Side-chain replacements in a minibinder against YwnA

The target is YwnA, a putative HTH-type transcriptional regulator from Eubacteriales.

Target sequence: MDTRFSVAVHSLILIAKSDIPLTSEQIAASAGVNPSYVRKILTSLRNAGIISAHRGIRGFRMNSDADTLSLLQIYQEVCEQNLTLFDIHQNPNDQCIVGRHIQQVLGDMFKTLEQEMAMKMQEQTLGDCIDAILMREQKSI

Starting binder sequence: SEEKLIEFILNMYARKARRKGYEMTAEEIESLRSRFRDEGIAAVIESLGGEAAREEFFDNPFFQNFVFRRLLEEIRRARNQ

Predicted complex (target, then binder):
Amino acid sequence: MDTRFSVAVHSLILIAKSDIPLTSEQIAASAGVNPSYVRKILTSLRNAGIISAHRGIRGFRMNSDADTLSLLQIYQEVCEQNLTLFDIHQNPNDQCIVGRHIQQVLGDMFKTLEQEMAMKMQEQTLGDCIDAILMREQKSI
Amino acid sequence: SEEKLIEFILNMYARKARRKGYEMTAEEIESLRSRFRDEGIAAVIESLGGEAAREEFFDNPFFQNFVFRRLLEEIRRARNQ
């Protein structure tokens, strides 16, 4: 299980909503994970320019506009890879018509699916996530 | 309250429109506010995005964006008339 993406989104929502800089300890308390795990994620986000730390002030602030920061961008920076849903077996028997073509056929199909998922992630922003959380809170009151 | 939820949705959609380069006029915002108030939020959502949107809107950002795109399409058509 790889929770880096979801913890990154949780962390960014907290940072974006806060009037003051937030530390990794404060974020970890909310996310229910240990601070060292959060620190690694925040380091990736800082190196990407998404958040910043300022000299003399503990914690992090947003350095990117939540309304234009896509879920795809967050994923790519934190997980350091393109979206890949399925692996393909590498040694099919090419003496069989199925074995000869299966890698290309599945490869093309999987690439299309991954591209569509990436498009959906690109159209959703951190701001959309914040709005959804606040809407749920507003309705529950 | 329902009024607070209406204002939240109006503000959210005004921000989404600005992101796409469209500034909703005060008249368009007031027209939408009145529509929500007069018909009810759920009915307006269903009229824009169907029953699935009505079921999912408050919990699912994809449906919030879907309903928004349908509304923006209506606004564009009205401005071109």

All structures and changes in binding described here come from computer prediction, not from laboratory measurement.

What happens when the starting binder takes two replacements, phenylalanine 58 to isoleucine and asparagine 65 to serine? Phe58, in a loop, rests against the target's Met135 and Lys139, while Asn65 in helix 5 hydrogen-bonds to the target's Gln124 and Asp128.

Prediction: The variant comes out behind, so the starting design remains the template, the best design so far and the basis for further replacements. Ile58 keeps the same partners, but Ser65 bonds only to Gln124. Binder Arg19 also trades a backbone hydrogen bond with target Asp67 for a salt bridge. The lost Asp128 bond may matter, as may the missing ring.

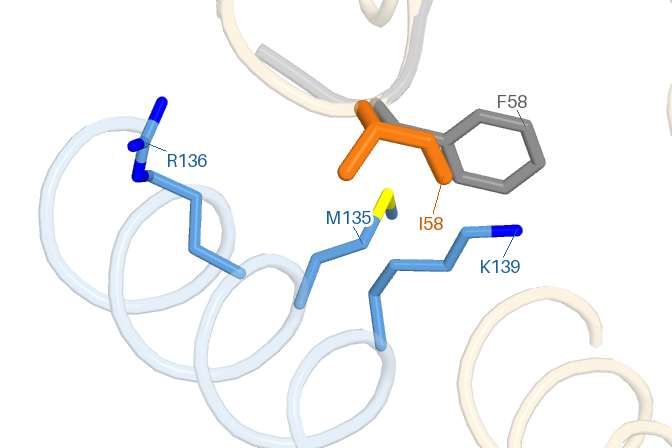
Phenylalanine 58 to isoleucine, with the old side chain gray, the new one orange, and target Met135, Arg136 and Lys139 blue. Here and below, any dashes link polar atoms that lie close in one sampled model; only those that persist from model to model count as bonds in the text.

How does the binder respond to changing lysine 4 to arginine and phenylalanine 8 to tryptophan? Both sit in helix 1, where Lys4 grazes target Gln138 and Phe8 lies against target Asp131, Leu134 and Met135.

Prediction: The pair is predicted to be severely damaging. No reliable bound arrangement emerges. The larger tryptophan may not fit, though its effect cannot be separated from the arginine's.

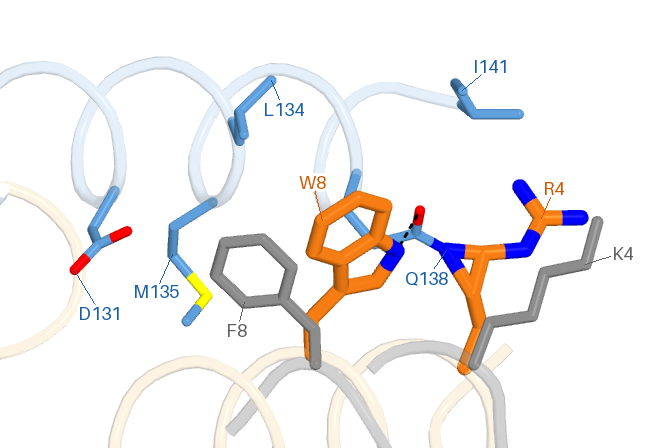
Phenylalanine 8 to tryptophan and lysine 4 to arginine, with target Asp131, Leu134, Met135 and Gln138.

What about lysine 4 to glutamine together with arginine 15 to isoleucine? Lys4 only brushes target Gln138, while Arg15, further along helix 1, forms a salt bridge with target Asp131.

Prediction: Predicted affinity decreases sharply, and the binder's placement becomes uncertain. Isoleucine cannot pair with a carboxylate, which makes the lost salt bridge a plausible cause.

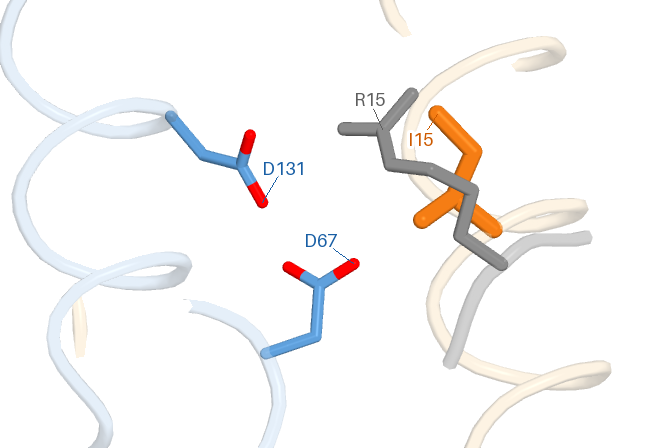
Arginine 15 to isoleucine, with target Asp67 and Asp131.

Does changing phenylalanine 58 to tyrosine make a difference? This adds a hydroxyl to the loop ring that contacts target Met135 and Lys139.

Prediction: The replacement is predicted to be tolerated, with about the same result as the template, and is not carried forward. Tyr58 meets the same residues, suggesting that the ring does the work.

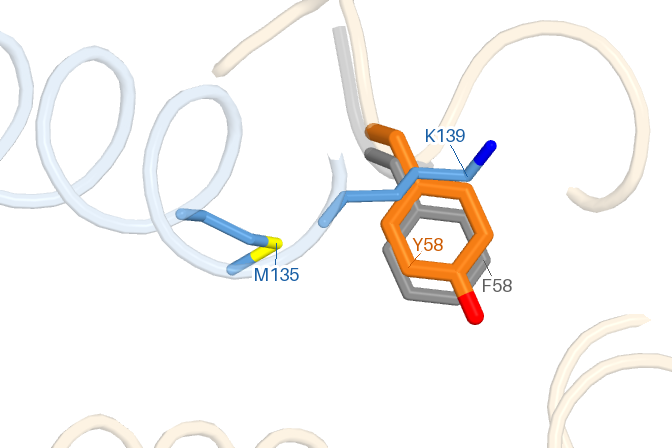
Phenylalanine 58 to tyrosine, beside target Met135 and Lys139.

What follows from changing aspartate 59 to tryptophan and phenylalanine 62 to leucine? The loop residue Asp59 makes a salt bridge with target Arg136, and Phe62 in helix 5 leans on target Lys120 and Gln124.

Prediction: Predicted affinity increases, and this variant becomes the template. Trp59 lies against Arg136 and target Lys139, with a backbone hydrogen bond to Arg136, while Leu62 touches only Gln124. A broad ring can cover the long hydrocarbon stems of arginine and lysine, which may outweigh the lost salt bridge, but either replacement could contribute.

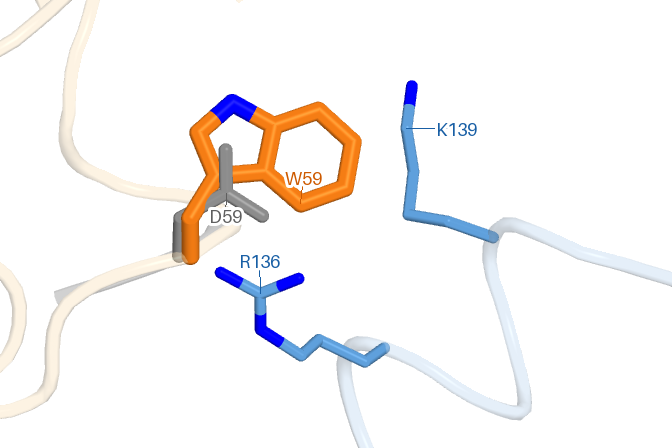
Aspartate 59 to tryptophan, beside target Arg136 and Lys139.

How do lysine 4 to histidine and phenylalanine 8 to methionine fare in helix 1? In the template, Lys4 scarcely reaches target Gln138, and Phe8 covers target Asp131, Leu134 and Met135.

Prediction: This variant comes out far behind. Both new side chains contact Gln138, and Met8 keeps Leu134 and Met135 but leaves Asp131. The binder's Phe57 and Gln64 also lose contact with Met135, so the cost may lie in looser packing around that methionine.

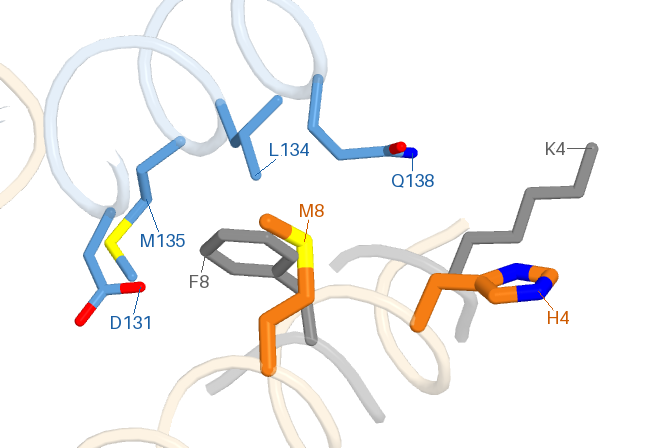
Phenylalanine 8 to methionine and lysine 4 to histidine, with target Asp131, Leu134, Met135 and Gln138.

What if the only replacement is lysine 4 to alanine? This removes a long, charged side chain that skims target Gln138.

Prediction: Predicted affinity is essentially unchanged, and the template keeps its lysine. Ala4 makes a similarly faint contact, so the lysine side chain appears to add little.

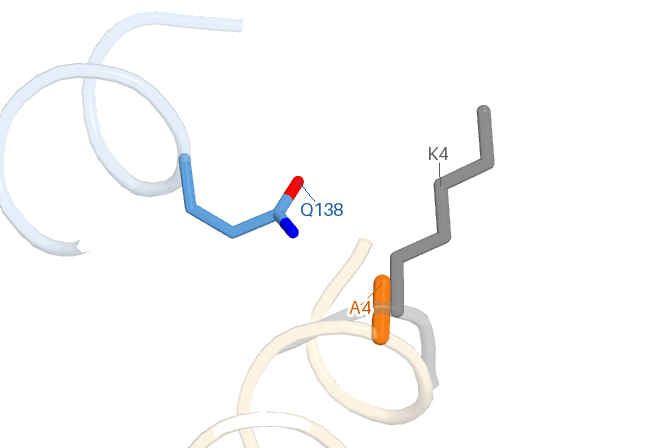
Lysine 4 to alanine, near target Gln138.

What comes of pairing phenylalanine 8 to isoleucine with phenylalanine 58 to tryptophan? Both original rings touch target Met135, with Phe8 also meeting target Asp131 and Leu134, and Phe58 target Lys139.

Prediction: The combination is predicted to be damaging. Trp58 retains its partners, whereas Ile8 contacts Met135 and target Gln138 and gives up Asp131 and Leu134. Binder Phe57 and Gln64 again come away from Met135. A branched side chain may be a poor substitute for the flat ring at position 8, although Trp58 could share the blame.

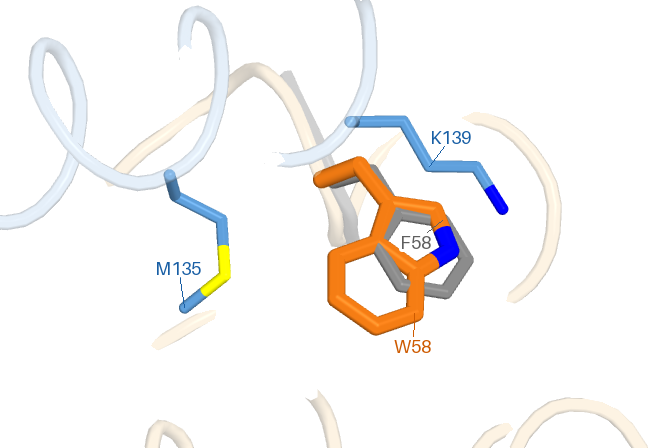
Phenylalanine 58 to tryptophan, with target Met135 and Lys139.

Where does a variant with phenylalanine 8 to leucine and arginine 15 to histidine stand? Phe8 sits on target Asp131, Leu134 and Met135, and Arg15 pairs its charge with that same aspartate.

Prediction: It falls far behind the template, with no dependable model of the complex. Histidine is shorter than arginine and mostly uncharged, and leucine lacks a ring, so charge pairing and packing may suffer together.

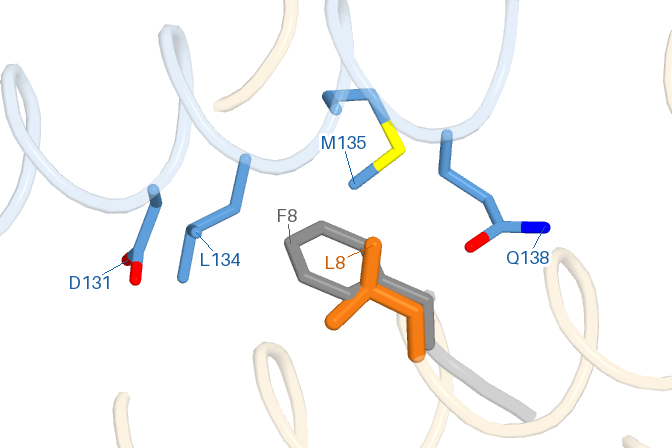
Phenylalanine 8 to leucine, among target Asp131, Leu134, Met135 and Gln138.

What is the effect of serine 1 to glutamine plus proline 61 to histidine? Ser1, at the tip of the chain, has no lasting target contact, while Pro61 in helix 5 sits against target Ala132.

Prediction: A large decrease in predicted affinity follows, and the binder cannot be placed with confidence. Histidine may be too bulky for the close approach to Ala132, though it is not tested alone.

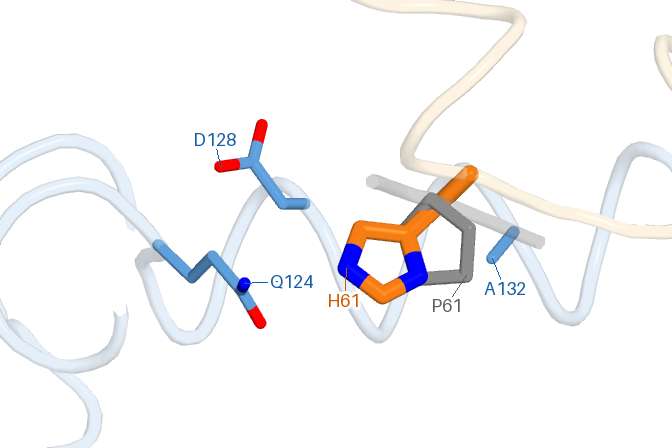
Proline 61 to histidine, with target Gln124, Asp128 and Ala132.

Does reversing a charge, glutamate 46 to lysine, change anything? Glu46 lies in the binder's helix 3 and makes no consistent contact with the target.

Prediction: The replacement is predicted to be advantageous and joins Trp59 and Leu62 in the template. Lys46 has no consistent target partner either, so the contacts do not explain the gain.

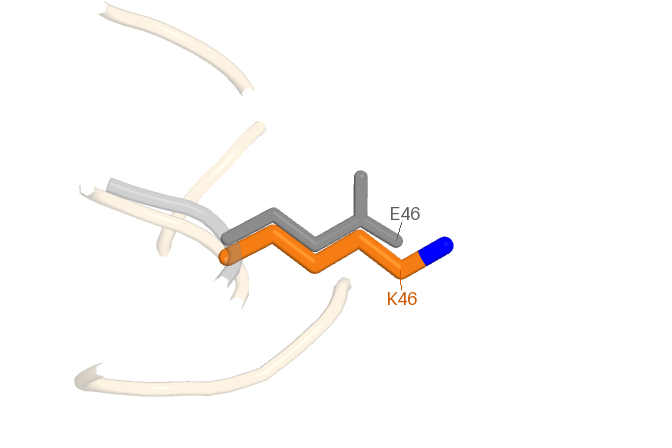
Glutamate 46 to lysine, with no target residue close enough to draw.

How does helix 1 take methionine 12 to lysine and lysine 16 to valine? Met12 presses against target Asp131 and Met135, and Lys16 forms a salt bridge with target Asp128.

Prediction: Together they are predicted to be highly damaging, leaving no trustworthy binding geometry. One puts a charge beside the nonpolar Met135 and the other removes a charge pair, so either could be responsible.

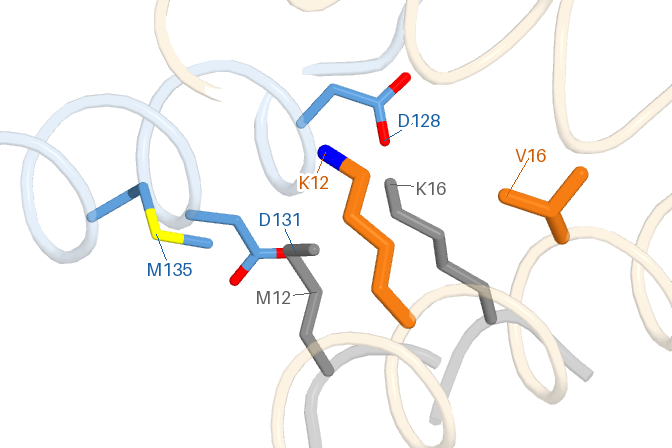
Methionine 12 to lysine and lysine 16 to valine, with target Asp128, Asp131 and Met135.

What does phenylalanine 8 to methionine do by itself? In the current template, the ring contacts target Leu134 and Met135.

Prediction: Predicted affinity decreases. Met8 keeps those partners and adds target Gln138, which binder Lys4 now also rests on. However, binder Met12 leaves Met135, and binder Arg19 gives up target Asp67 for a hydrogen bond to target Thr125. The rigid ring may support the surrounding interface better than a flexible chain does.

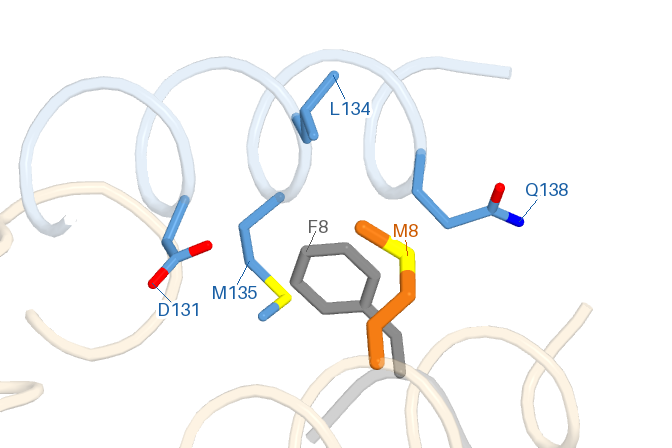
Phenylalanine 8 to methionine, among target Asp131, Leu134, Met135 and Gln138.

What happens with lysine 16 to glutamate alone? Lys16 reaches from helix 1 to pair with target Asp128.

Prediction: The variant comes out far behind, and its position on the target is unresolved. The likely reason is that a salt bridge gives way to repulsion near the target's Asp128 and Asp131.

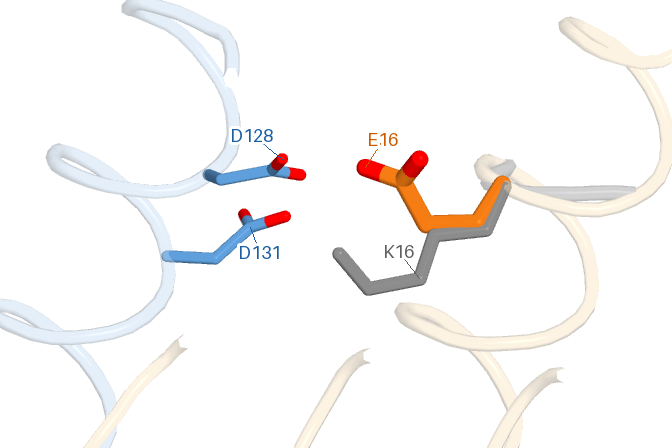
Lysine 16 to glutamate, with the variant laid onto the earlier design's pose beside target Asp128 and Asp131.

How do leucine 5 to methionine and asparagine 11 to aspartate compare with the template? In helix 1, Leu5 touches target Gln138 and Lys139, while Asn11 has no regular target partner.

Prediction: The variant comes out ahead, and both replacements enter the template. Met5 keeps the leucine's contacts and also reaches target Met135, while Asp11 stays out of regular contact. The longer side chain may extend the packing around Met135, though an indirect contribution from Asp11 remains possible.

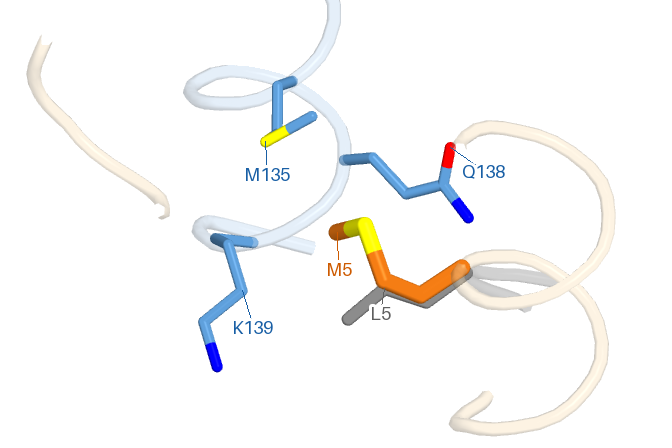
Leucine 5 to methionine, with target Met135, Gln138 and Lys139.

What results from glutamine 64 to lysine and arginine 69 to histidine in helix 5? Gln64 lies against target Ala132 and Met135. Arg69 forms a salt bridge with target Glu123 but is also near the positive charge of target Lys120.

Prediction: Predicted affinity decreases steeply, and no convincing complex is found. Any relief of repulsion may be outweighed by losing the Glu123 pairing or by placing lysine on a nonpolar patch.

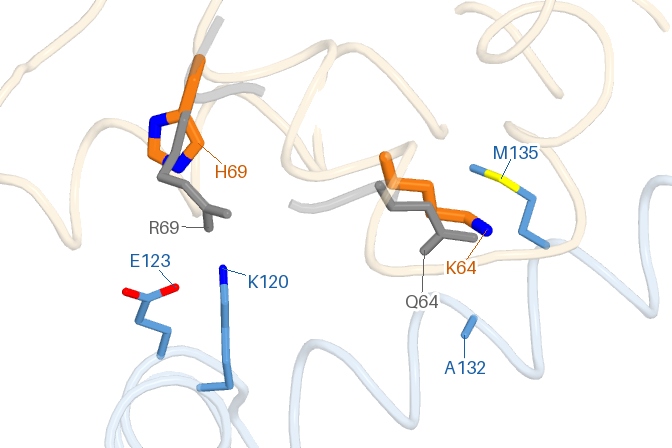
Glutamine 64 to lysine and arginine 69 to histidine, with target Lys120, Glu123, Ala132 and Met135.

What about lysine 4 to valine combined with glutamine 64 to tyrosine? Lys4 now has a backbone hydrogen bond with target Gln138, and Gln64 contacts target Ala132 and Met135.

Prediction: This pair is predicted to be very damaging, and the bound orientation is unclear. Since an earlier template tolerates alanine at position 4, crowding by Tyr64 is the stronger suspect, although valine need not behave like alanine.

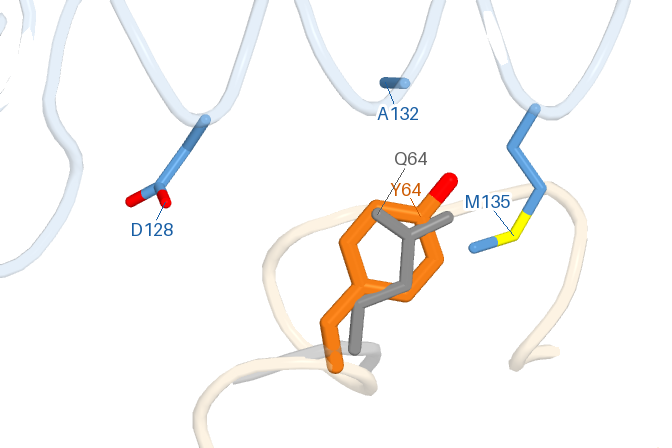
Glutamine 64 to tyrosine, with target Asp128, Ala132 and Met135.

How does the binder fare with phenylalanine 57 to tyrosine and phenylalanine 58 to asparagine? Phe57 in helix 4 touches target Met135, and its loop neighbour Phe58 touches target Met135 and Lys139.

Prediction: It comes out far behind the template. Tyr57 contacts Lys139 instead of Met135, and Asn58 makes no stable target contact. Stripping the aromatic cover from Met135 probably accounts for the loss.

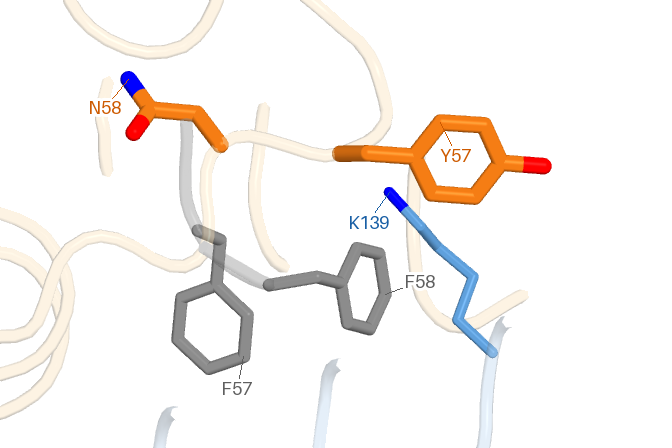
Phenylalanine 58 to asparagine and phenylalanine 57 to tyrosine near target Lys139, with the old binder laid onto the new pose.

What do proline 61 to glutamine and glutamine 64 to tyrosine do together? In helix 5, Pro61 rests on target Asp128 and Ala132, and Gln64 on target Ala132 and Met135.

Prediction: Predicted affinity decreases greatly, with no well-defined placement for the binder. Both side chains grow where they face the small Ala132, so they may hold the helices apart.

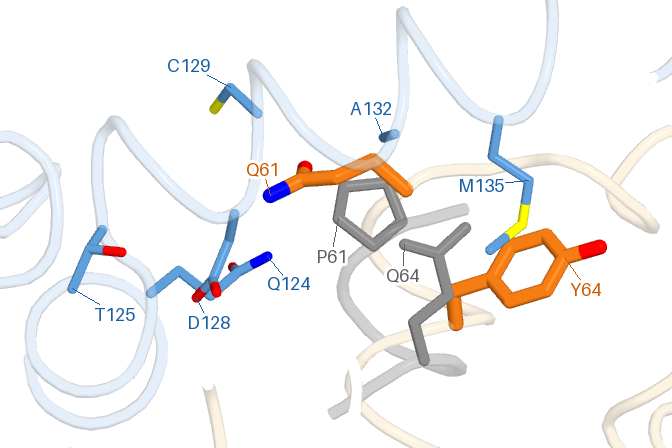
Proline 61 to glutamine and glutamine 64 to tyrosine, with target residues including Asp128, Ala132 and Met135.

The best design overall carries leucine 5 to methionine, asparagine 11 to aspartate, glutamate 46 to lysine, aspartate 59 to tryptophan and phenylalanine 62 to leucine. It comes out far ahead of the starting binder in the prediction, and its interface is modelled with confidence.

Final binder sequence: SEEKMIEFILDMYARKARRKGYEMTAEEIESLRSRFRDEGIAAVIKSLGGEAAREEFFWNPLFQNFVFRRLLEEIRRARNQ

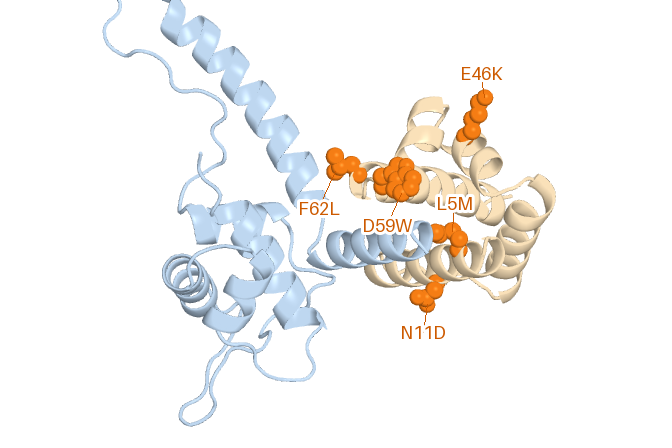
The whole final complex, with the target pale blue, the binder pale orange, and side chains that differ from the start as orange spheres.

The predictions favor a binder that surrounds target Met135 with largely nonpolar packing, supplied here by Met5, Phe8, Met12, Phe57, Phe58 and Gln64. Phenylalanine is preferred to methionine at position 8, and position 58 accepts either phenylalanine or tyrosine. Tryptophan at 59, lying along target Arg136 and Lys139, and methionine at 5 each belong to a favorable pair of replacements, though neither is tested alone.

They also favor positive side chains facing the target's acids: binder Arg15 with Asp131, Lys16 with Asp128, Arg19 with Asp67 and Arg69 with Glu123. The evidence is most direct for Lys16. In helix 5, the compact Pro61 fits against target Ala132, and Asn65 hydrogen-bonds to target Gln124 and Asp128. Away from the interface, lysine is preferred to glutamate at binder position 46.

The predictions argue against a negative charge at binder position 16 and against removing the ring at 8. Paired replacements also suggest avoiding loss of the charge at 15, a charge or small polar residue facing target Met135, and extra bulk at binder positions 8, 61 and 64.